How can a nanobody grip a surface where aromatic rings, charged side chains and bare backbone lie side by side? On Stage V sporulation protein G from Methanobrevibacter sp., the site is mostly strands and loops, with tyrosines and a phenylalanine to cover, lysines and an arginine to accommodate, and peptide groups available for hydrogen bonds. Every structure and binding outcome here is predicted, and none has been measured.

Target sequence: MKKPEKKTESVVKSIEVTRAKQFDNGGVVFDVVINDVTIYGCRVIEYKGGDFVSFPSRKGSDDKYYNHVYVKLTDEDSKEIISQVEKKLEE

Starting nanobody: QVQLQESGGGLVQPGGSLRLSCAASGSIDARYLMGWYRQAPGKQRELVAAILNEDQIKYADSVKGRFTISRDNAKNTVYLQMNSLKPEDTAVYYCTAFDIFTYDEYWGQGTQVTVSS

The predicted pose of the binder on its target:
Amino acid sequence: MKKPEKKTESVVKSIEVTRAKQFDNGGVVFDVVINDVTIYGCRVIEYKGGDFVSFPSRKGSDDKYYNHVYVKLTDEDSKEIISQVEKKLEE
Amino acid sequence: QVQLQESGGGLVQPGGSLRLSCAASGSIDARYLMGWYRQAPGKQRELVAAILNEDQIKYADSVKGRFTISRDNAKNTVYLQMNSLKPEDTAVYYCTAFDIFTYDEYWGQGTQVTVSS
């Protein structure tokens, strides 16, 4: 069985942010289509070292948080998503 | 609420290595963006490294290539591997947990790292 490669190439072929909303605390929620999969309730996390993309999660029965979905984003993918979110918020 | 306790600080010669650990009392899974900050005498606190997940990690330019942040959510622990240490890395190092839903930030009490011959 092949061992998964340590990833340096993107699995992302297309990105389309479809909705974005900014809350009073500065937090941003957005929906995005990645590789024809629609993901609702992603977040941009504004942080002191730069922004992060967080995928929707749930609290499990063990009180730990688990992502509903995870996409291995390169830095370039994350920057593209964040750029589209910023444009959507300006609309 | 998250309580954080750092360990692993100490005195080390230039060029040496240290591994800092940060034990969390609560879950640090997908809810928390974890980080390390440092404050040298007479300077403002600065971000050293932050990690949301294995693919989303950020470093200060001054530590890139020398420091590695990692997290083990099963053990509720965050690490900072510090290699090729320099005197300018001397500081108190603080672990942080940032709640991505509330934007509340929790801080440990800090651990001293001293790089001196």

Residues are numbered sequentially along each chain, without an antibody numbering scheme. Changes are always in the binder, and each variant is built on and compared with the working design, the best so far.

Problem. Is R31G, in CDR1, likely to hurt the interaction with the target?

Solution. No, predicted binding stays about the same. The arginine rests against target Y65, which glycine hardly reaches, and binder L52 also loses touch with target S54. The long, charged side chain appears dispensable, but the working design keeps it.

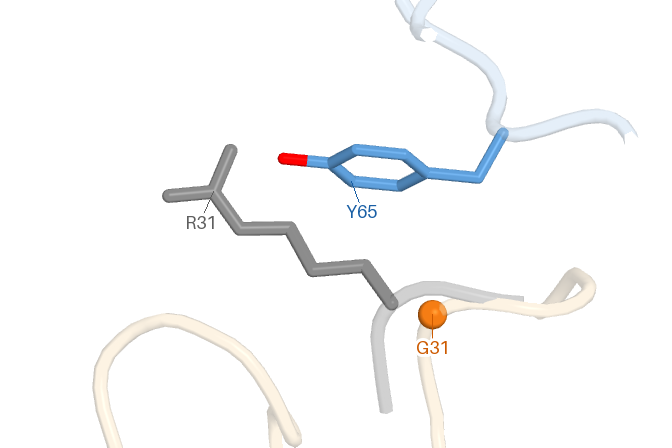
R31G beside target Y65, with the old side chain gray, the new one orange and target residues blue. The close-ups each come from a single predicted structure, whose polar contacts are dashed; a bond that most other predictions lack is treated as absent in the text.

Problem. True or false: L33I, in CDR1, would cost the binder some of its predicted binding.

Solution. False; it is predicted to gain binding, and L33I joins the working design. Both side chains lie against target Y47 and F52. Isoleucine branches closer to the backbone and may fit these rings better. That is only an inference, since the contacts show losses: binder Y37, L52 and F98 stop packing against target Y47, S54 and I45, respectively.

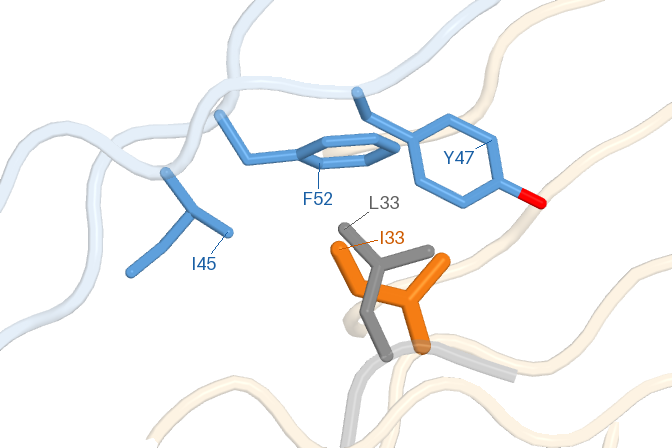
L33I with target I45, Y47 and F52.

Problem. Is the CDR2 variant L52V predicted to bind more strongly?

Solution. No, it is predicted to bind far more weakly. Valine still meets target F52, as leucine does, but binder D55 loses its salt bridge to target K72. A shorter, β-branched side chain may seat the loop differently, disturbing a charge pair three residues along.

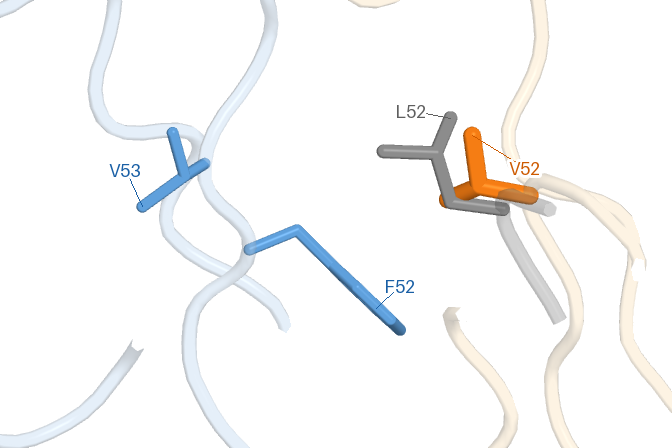
L52V with target F52 and V53.

Problem. Would K58V, in CDR2, be expected to harm the interaction?

Solution. Yes, the predicted harm is large. Lysine runs along target G49, G50 and F52 and hydrogen-bonds to the backbone of target D51. Valine keeps only the G49 and F52 contacts, and binder A30 separates from target Y65. This target loop seems to need lysine's reach and polar tip, both of which valine lacks.

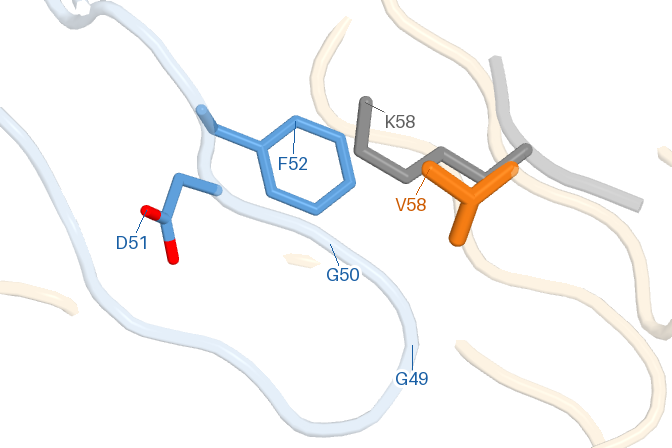
K58V with target G49, G50, D51 and F52.

Problem. True or false: Q56Y/F98V, in CDR2 and CDR3, would reduce predicted binding.

Solution. True, and severely: the variant has no reliably predicted binding arrangement. In the working design, Q56 lies against target F52 and V53 and hydrogen-bonds to the V53 backbone, while F98 covers target Y47. Replacing a flexible amide with a ring and a ring with a small side chain could spoil either fit, so neither change can be blamed alone.

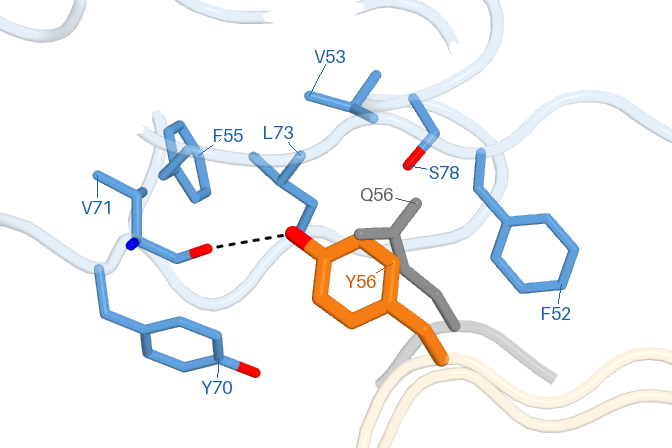
Q56Y with target F52, V53, Y70 and nearby residues.

Problem. Is the CDR3 variant Y103W predicted to bind more tightly?

Solution. No, the modelled binding is weaker. Tyrosine only grazes target R43 through E46, whereas tryptophan settles against target N25 and G26, and binder I33 gains contact with target I45. The added contacts do not explain the decline, though a large ring may suit that small, polar patch poorly.

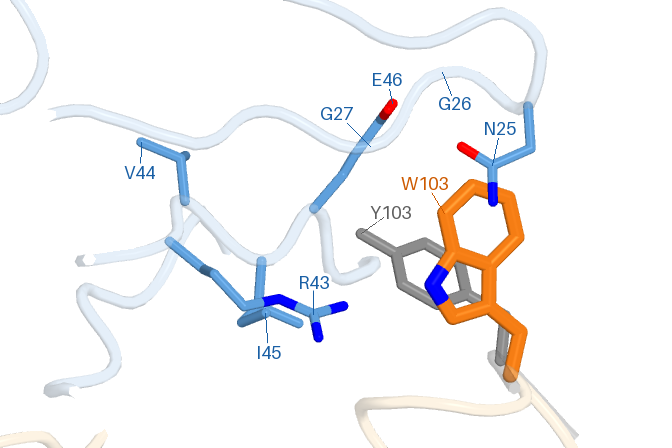
Y103W with target N25 through G27 and R43 through E46.

Problem. Is G35H/N53Y, in CDR1 and CDR2, likely to hurt the interaction?

Solution. Yes, predicted binding falls sharply, and the nanobody docks differently. Before the changes, G35 just brushes target Y47, and N53 packs against and hydrogen-bonds to target Y70. Afterward, H35 touches target F23 and hydrogen-bonds to N25, while Y53 touches target R43 and hydrogen-bonds to S57. The original arrangement may lack room for one or both rings.

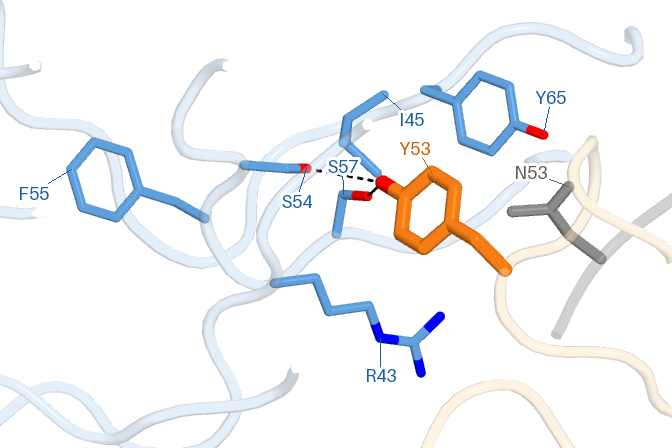
N53Y with target R43, S57 and nearby residues, the old binder overlaid on the new pose.

Problem. True or false: E54F/D55I, both in CDR2, would cost predicted binding.

Solution. True; much of it is lost. E54 sits at the fringe of target Y70 and K72, while D55 hydrogen-bonds to the former and forms a salt bridge with the latter. Neither replacement holds a steady contact. The binder shifts, its N53 leaves target Y70, and its Y37 loses a hydrogen bond to target Y47. Two hydrophobic residues probably make poor partners for a hydroxyl and a positive charge.

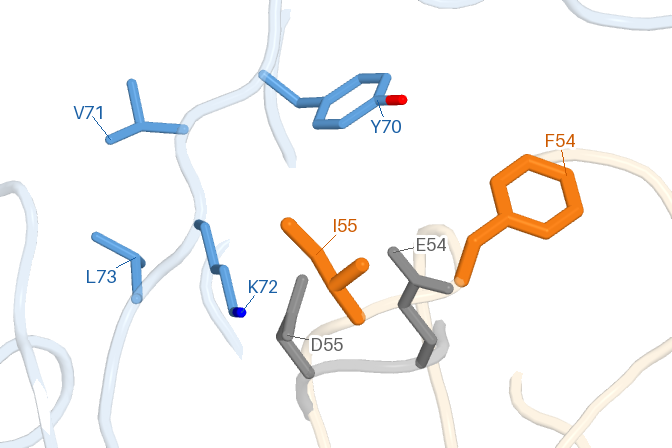
E54F/D55I with target Y70, V71, K72 and L73.

Problem. Is the L52V/F98Y variant, changed in CDR2 and CDR3, predicted to bind more strongly?

Solution. No, it is expected to bind much more weakly. The new residues keep their predecessors' partners, target F52 and Y47, and binder I33 picks up target I45. However, the salt bridge from binder D55 to target K72 disappears again. L52V alone produces that loss and a large decline, so F98Y offers no rescue, and its own effect remains unknown.

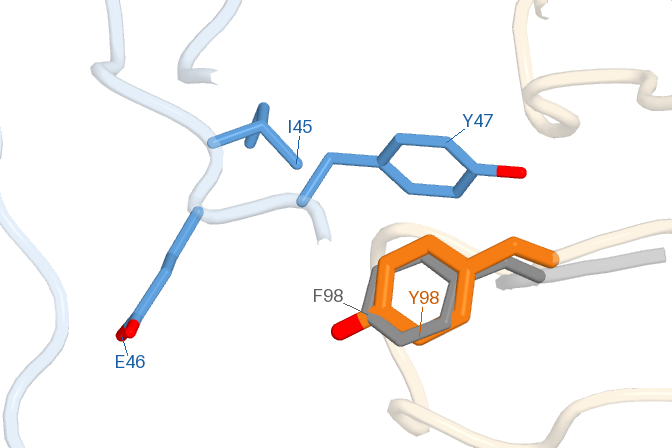
F98Y with target I45, E46 and Y47.

Problem. Would A30V, in CDR1, be expected to harm the interaction?

Solution. No, it is predicted to help, and A30V joins L33I in the working design. Alanine touches only target Y65, while valine also reaches Y66 and N67. Two extra methyl groups plausibly fill space along this strand, outweighing a lost hydrogen bond between the binder's I100 backbone and target R43.

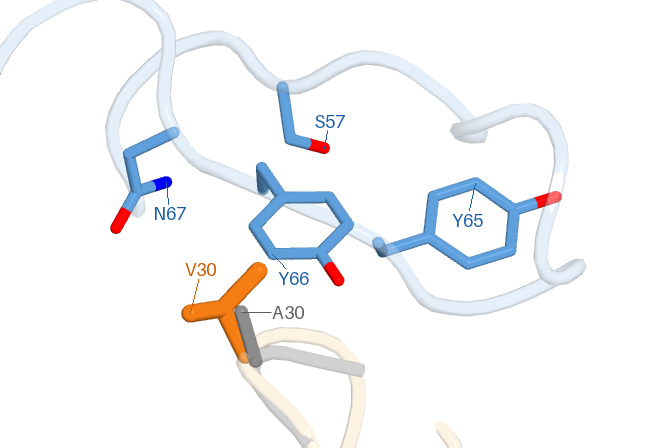
A30V with target S57, Y65, Y66 and N67.

Problem. True or false: R31F, in CDR1, would lower predicted binding.

Solution. True, by a wide margin. Phenylalanine extends arginine's contact with target Y65 to S57, Y66 and N67, and binder I100 regains its bond to target R43. But binder S27 and D29 come away from target K64, and D29 loses its hydrogen bond to the target Y65 backbone. Since glycine is tolerated here, the likely trouble is the rigid ring displacing its neighbors.

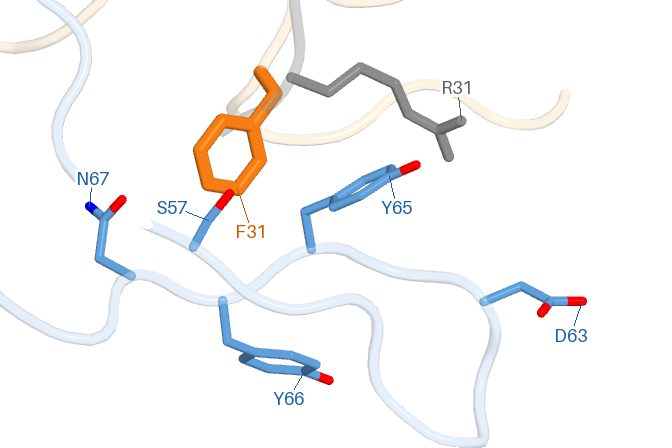
R31F with target S57, D63, Y65, Y66 and N67.

Problem. Is the S27H/D55I variant, changed in CDR1 and CDR2, predicted to bind more tightly?

Solution. No, predicted binding weakens. Histidine touches target K64 just as serine does. Isoleucine lies against target K72 and L73 but cannot make aspartate's salt bridge or its hydrogen bond to target Y70. Elsewhere, binder Q56 stops packing against target V53, while binder K58 and I100 gain contacts with target D51 and R43. Lost polarity at position 55 is a plausible cause, though S27H may contribute.

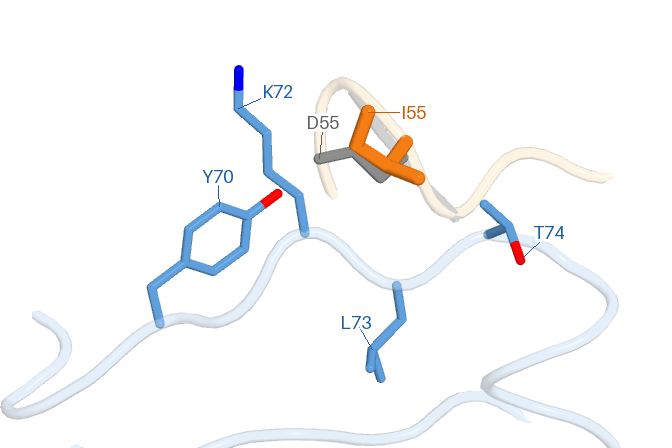
D55I with target Y70, K72, L73 and T74.

Problem. Is N53E, in CDR2, likely to hurt the interaction?

Solution. Yes, it is predicted to hurt. Glutamate still touches target Y70, but its hydrogen bond goes to target N67 instead. Binder D55 loses its salt bridge to target K72, although binder I100 recovers its bond to target R43. A longer side chain and a third consecutive negative charge may unsettle this loop.

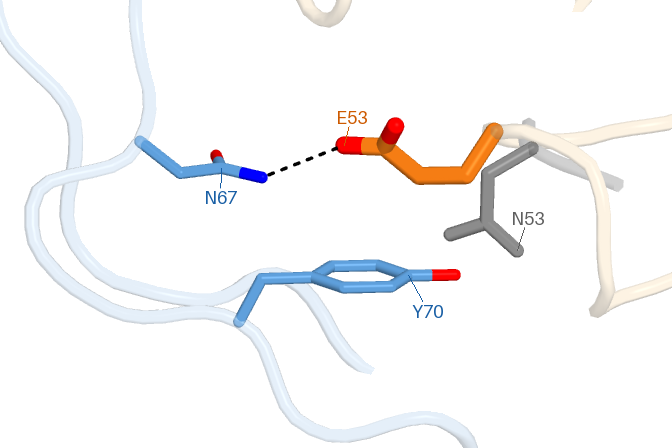
N53E with target N67 and Y70.

Problem. True or false: E105L, in CDR3, would cost predicted binding.

Solution. False; predicted binding is roughly retained. In the working design, glutamate forms a salt bridge with target K48, whereas leucine finds no lasting partner. Binder Y37 also leaves K48, while binder F98 gains target I45. The bridge may be worth little, as is common for charge pairs exposed to water, or the new packing may compensate. E105 stays.

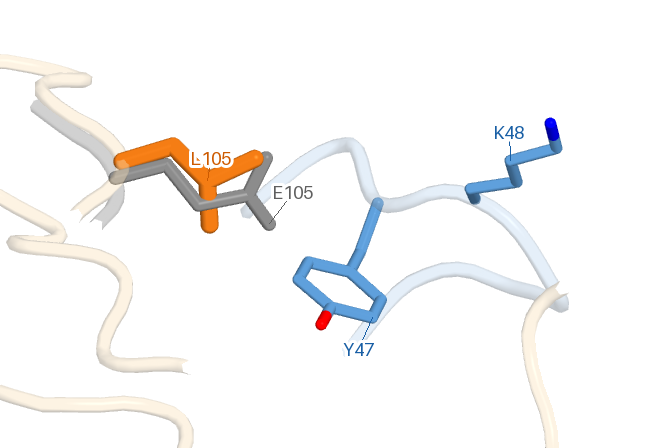
E105L with target Y47 and K48.

Problem. Is the D55S/Y103E variant, changed in CDR2 and CDR3, predicted to bind more strongly?

Solution. No, it appears comparable in prediction and is not carried forward. Serine gives up the salt bridge but still touches target K72, keeps the hydrogen bond to target Y70 and adds one to the target L73 backbone. Y103 only skims target N25 through G27, and glutamate has no steady partner. Hydrogen bonding may substitute for charge at position 55, though the two changes could offset each other.

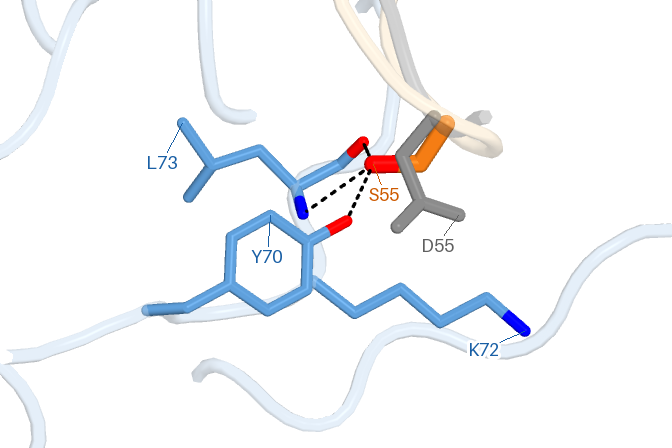
D55S with target Y70, K72 and L73.

Problem. Would D99N/Y103D, both in CDR3, be expected to harm the interaction?

Solution. No, it is predicted to help, and both changes enter the working design. Position 99 has no steady target contact before or after, and aspartate at 103 gives up tyrosine's faint touch on target N25 through G27. The contacts do not explain the gain. Moving a negative charge and removing a ring might favor the loop's bound shape, but neither change can take the credit alone.

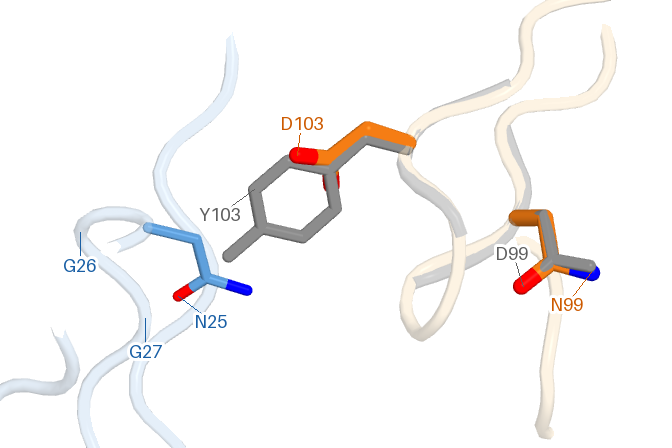
D99N/Y103D with target N25, G26 and G27.

Problem. True or false: E54W, in CDR2, would reduce predicted binding.

Solution. True, the modelled binding is weaker. In the working design, E54 forms a salt bridge with target K72. Tryptophan lies against target Y70 instead, binder D55 loses its own bridge, and binder N53 switches its hydrogen bond from target Y70 to N67. Binder I33 also leaves target I45, while binder I100 regains its bond to target R43. The ring's packing apparently cannot repay the disrupted polar network.

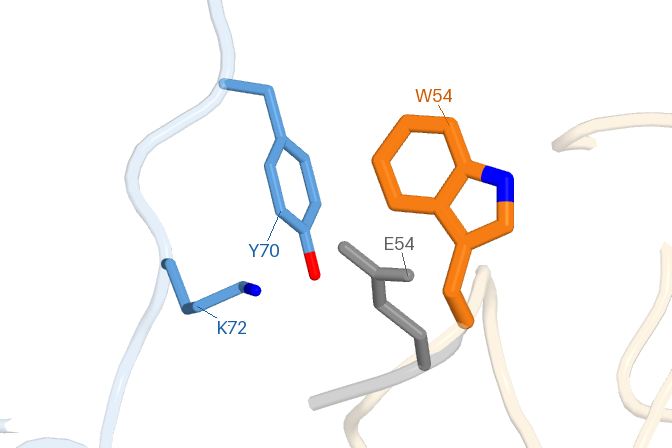
E54W with target Y70 and K72.

The best design overall carries A30V/L33I/D99N/Y103D. It is predicted to bind far better than the starting nanobody, with a confidently modelled interface.

Final sequence: QVQLQESGGGLVQPGGSLRLSCAASGSIDVRYIMGWYRQAPGKQRELVAAILNEDQIKYADSVKGRFTISRDNAKNTVYLQMNSLKPEDTAVYYCTAFNIFTDDEYWGQGTQVTVSS

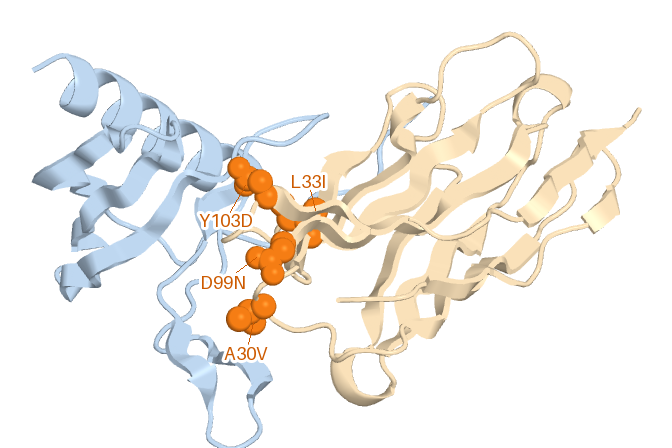
The whole final complex, with the target pale blue, the binder pale orange and side chains that differ from the start as orange spheres.

The predictions favor closely fitted hydrophobic side chains against this target's rings: binder V30 along target Y65 through N67, I33 against target I45, Y47 and F52, and leucine rather than valine at 52 against target F52. Binder F98 and F101 cover target Y47 and Y65, though neither is tested alone.

They also favor a polar CDR2. Binder K58 and Q56 reach the target backbone at D51 and V53, N53 hydrogen-bonds to target Y70, and E54 and D55 pair with target K72. Position 55 seems to need hydrogen bonding more than charge. Arginine at 31 and glutamate at 105 appear replaceable, and N99 with D103 is favored as a pair. The predictions argue against bulky rings at 31 and 54, tryptophan at 103, glutamate at 53, valine at 58, and any added packing that comes at the expense of neighboring polar bonds.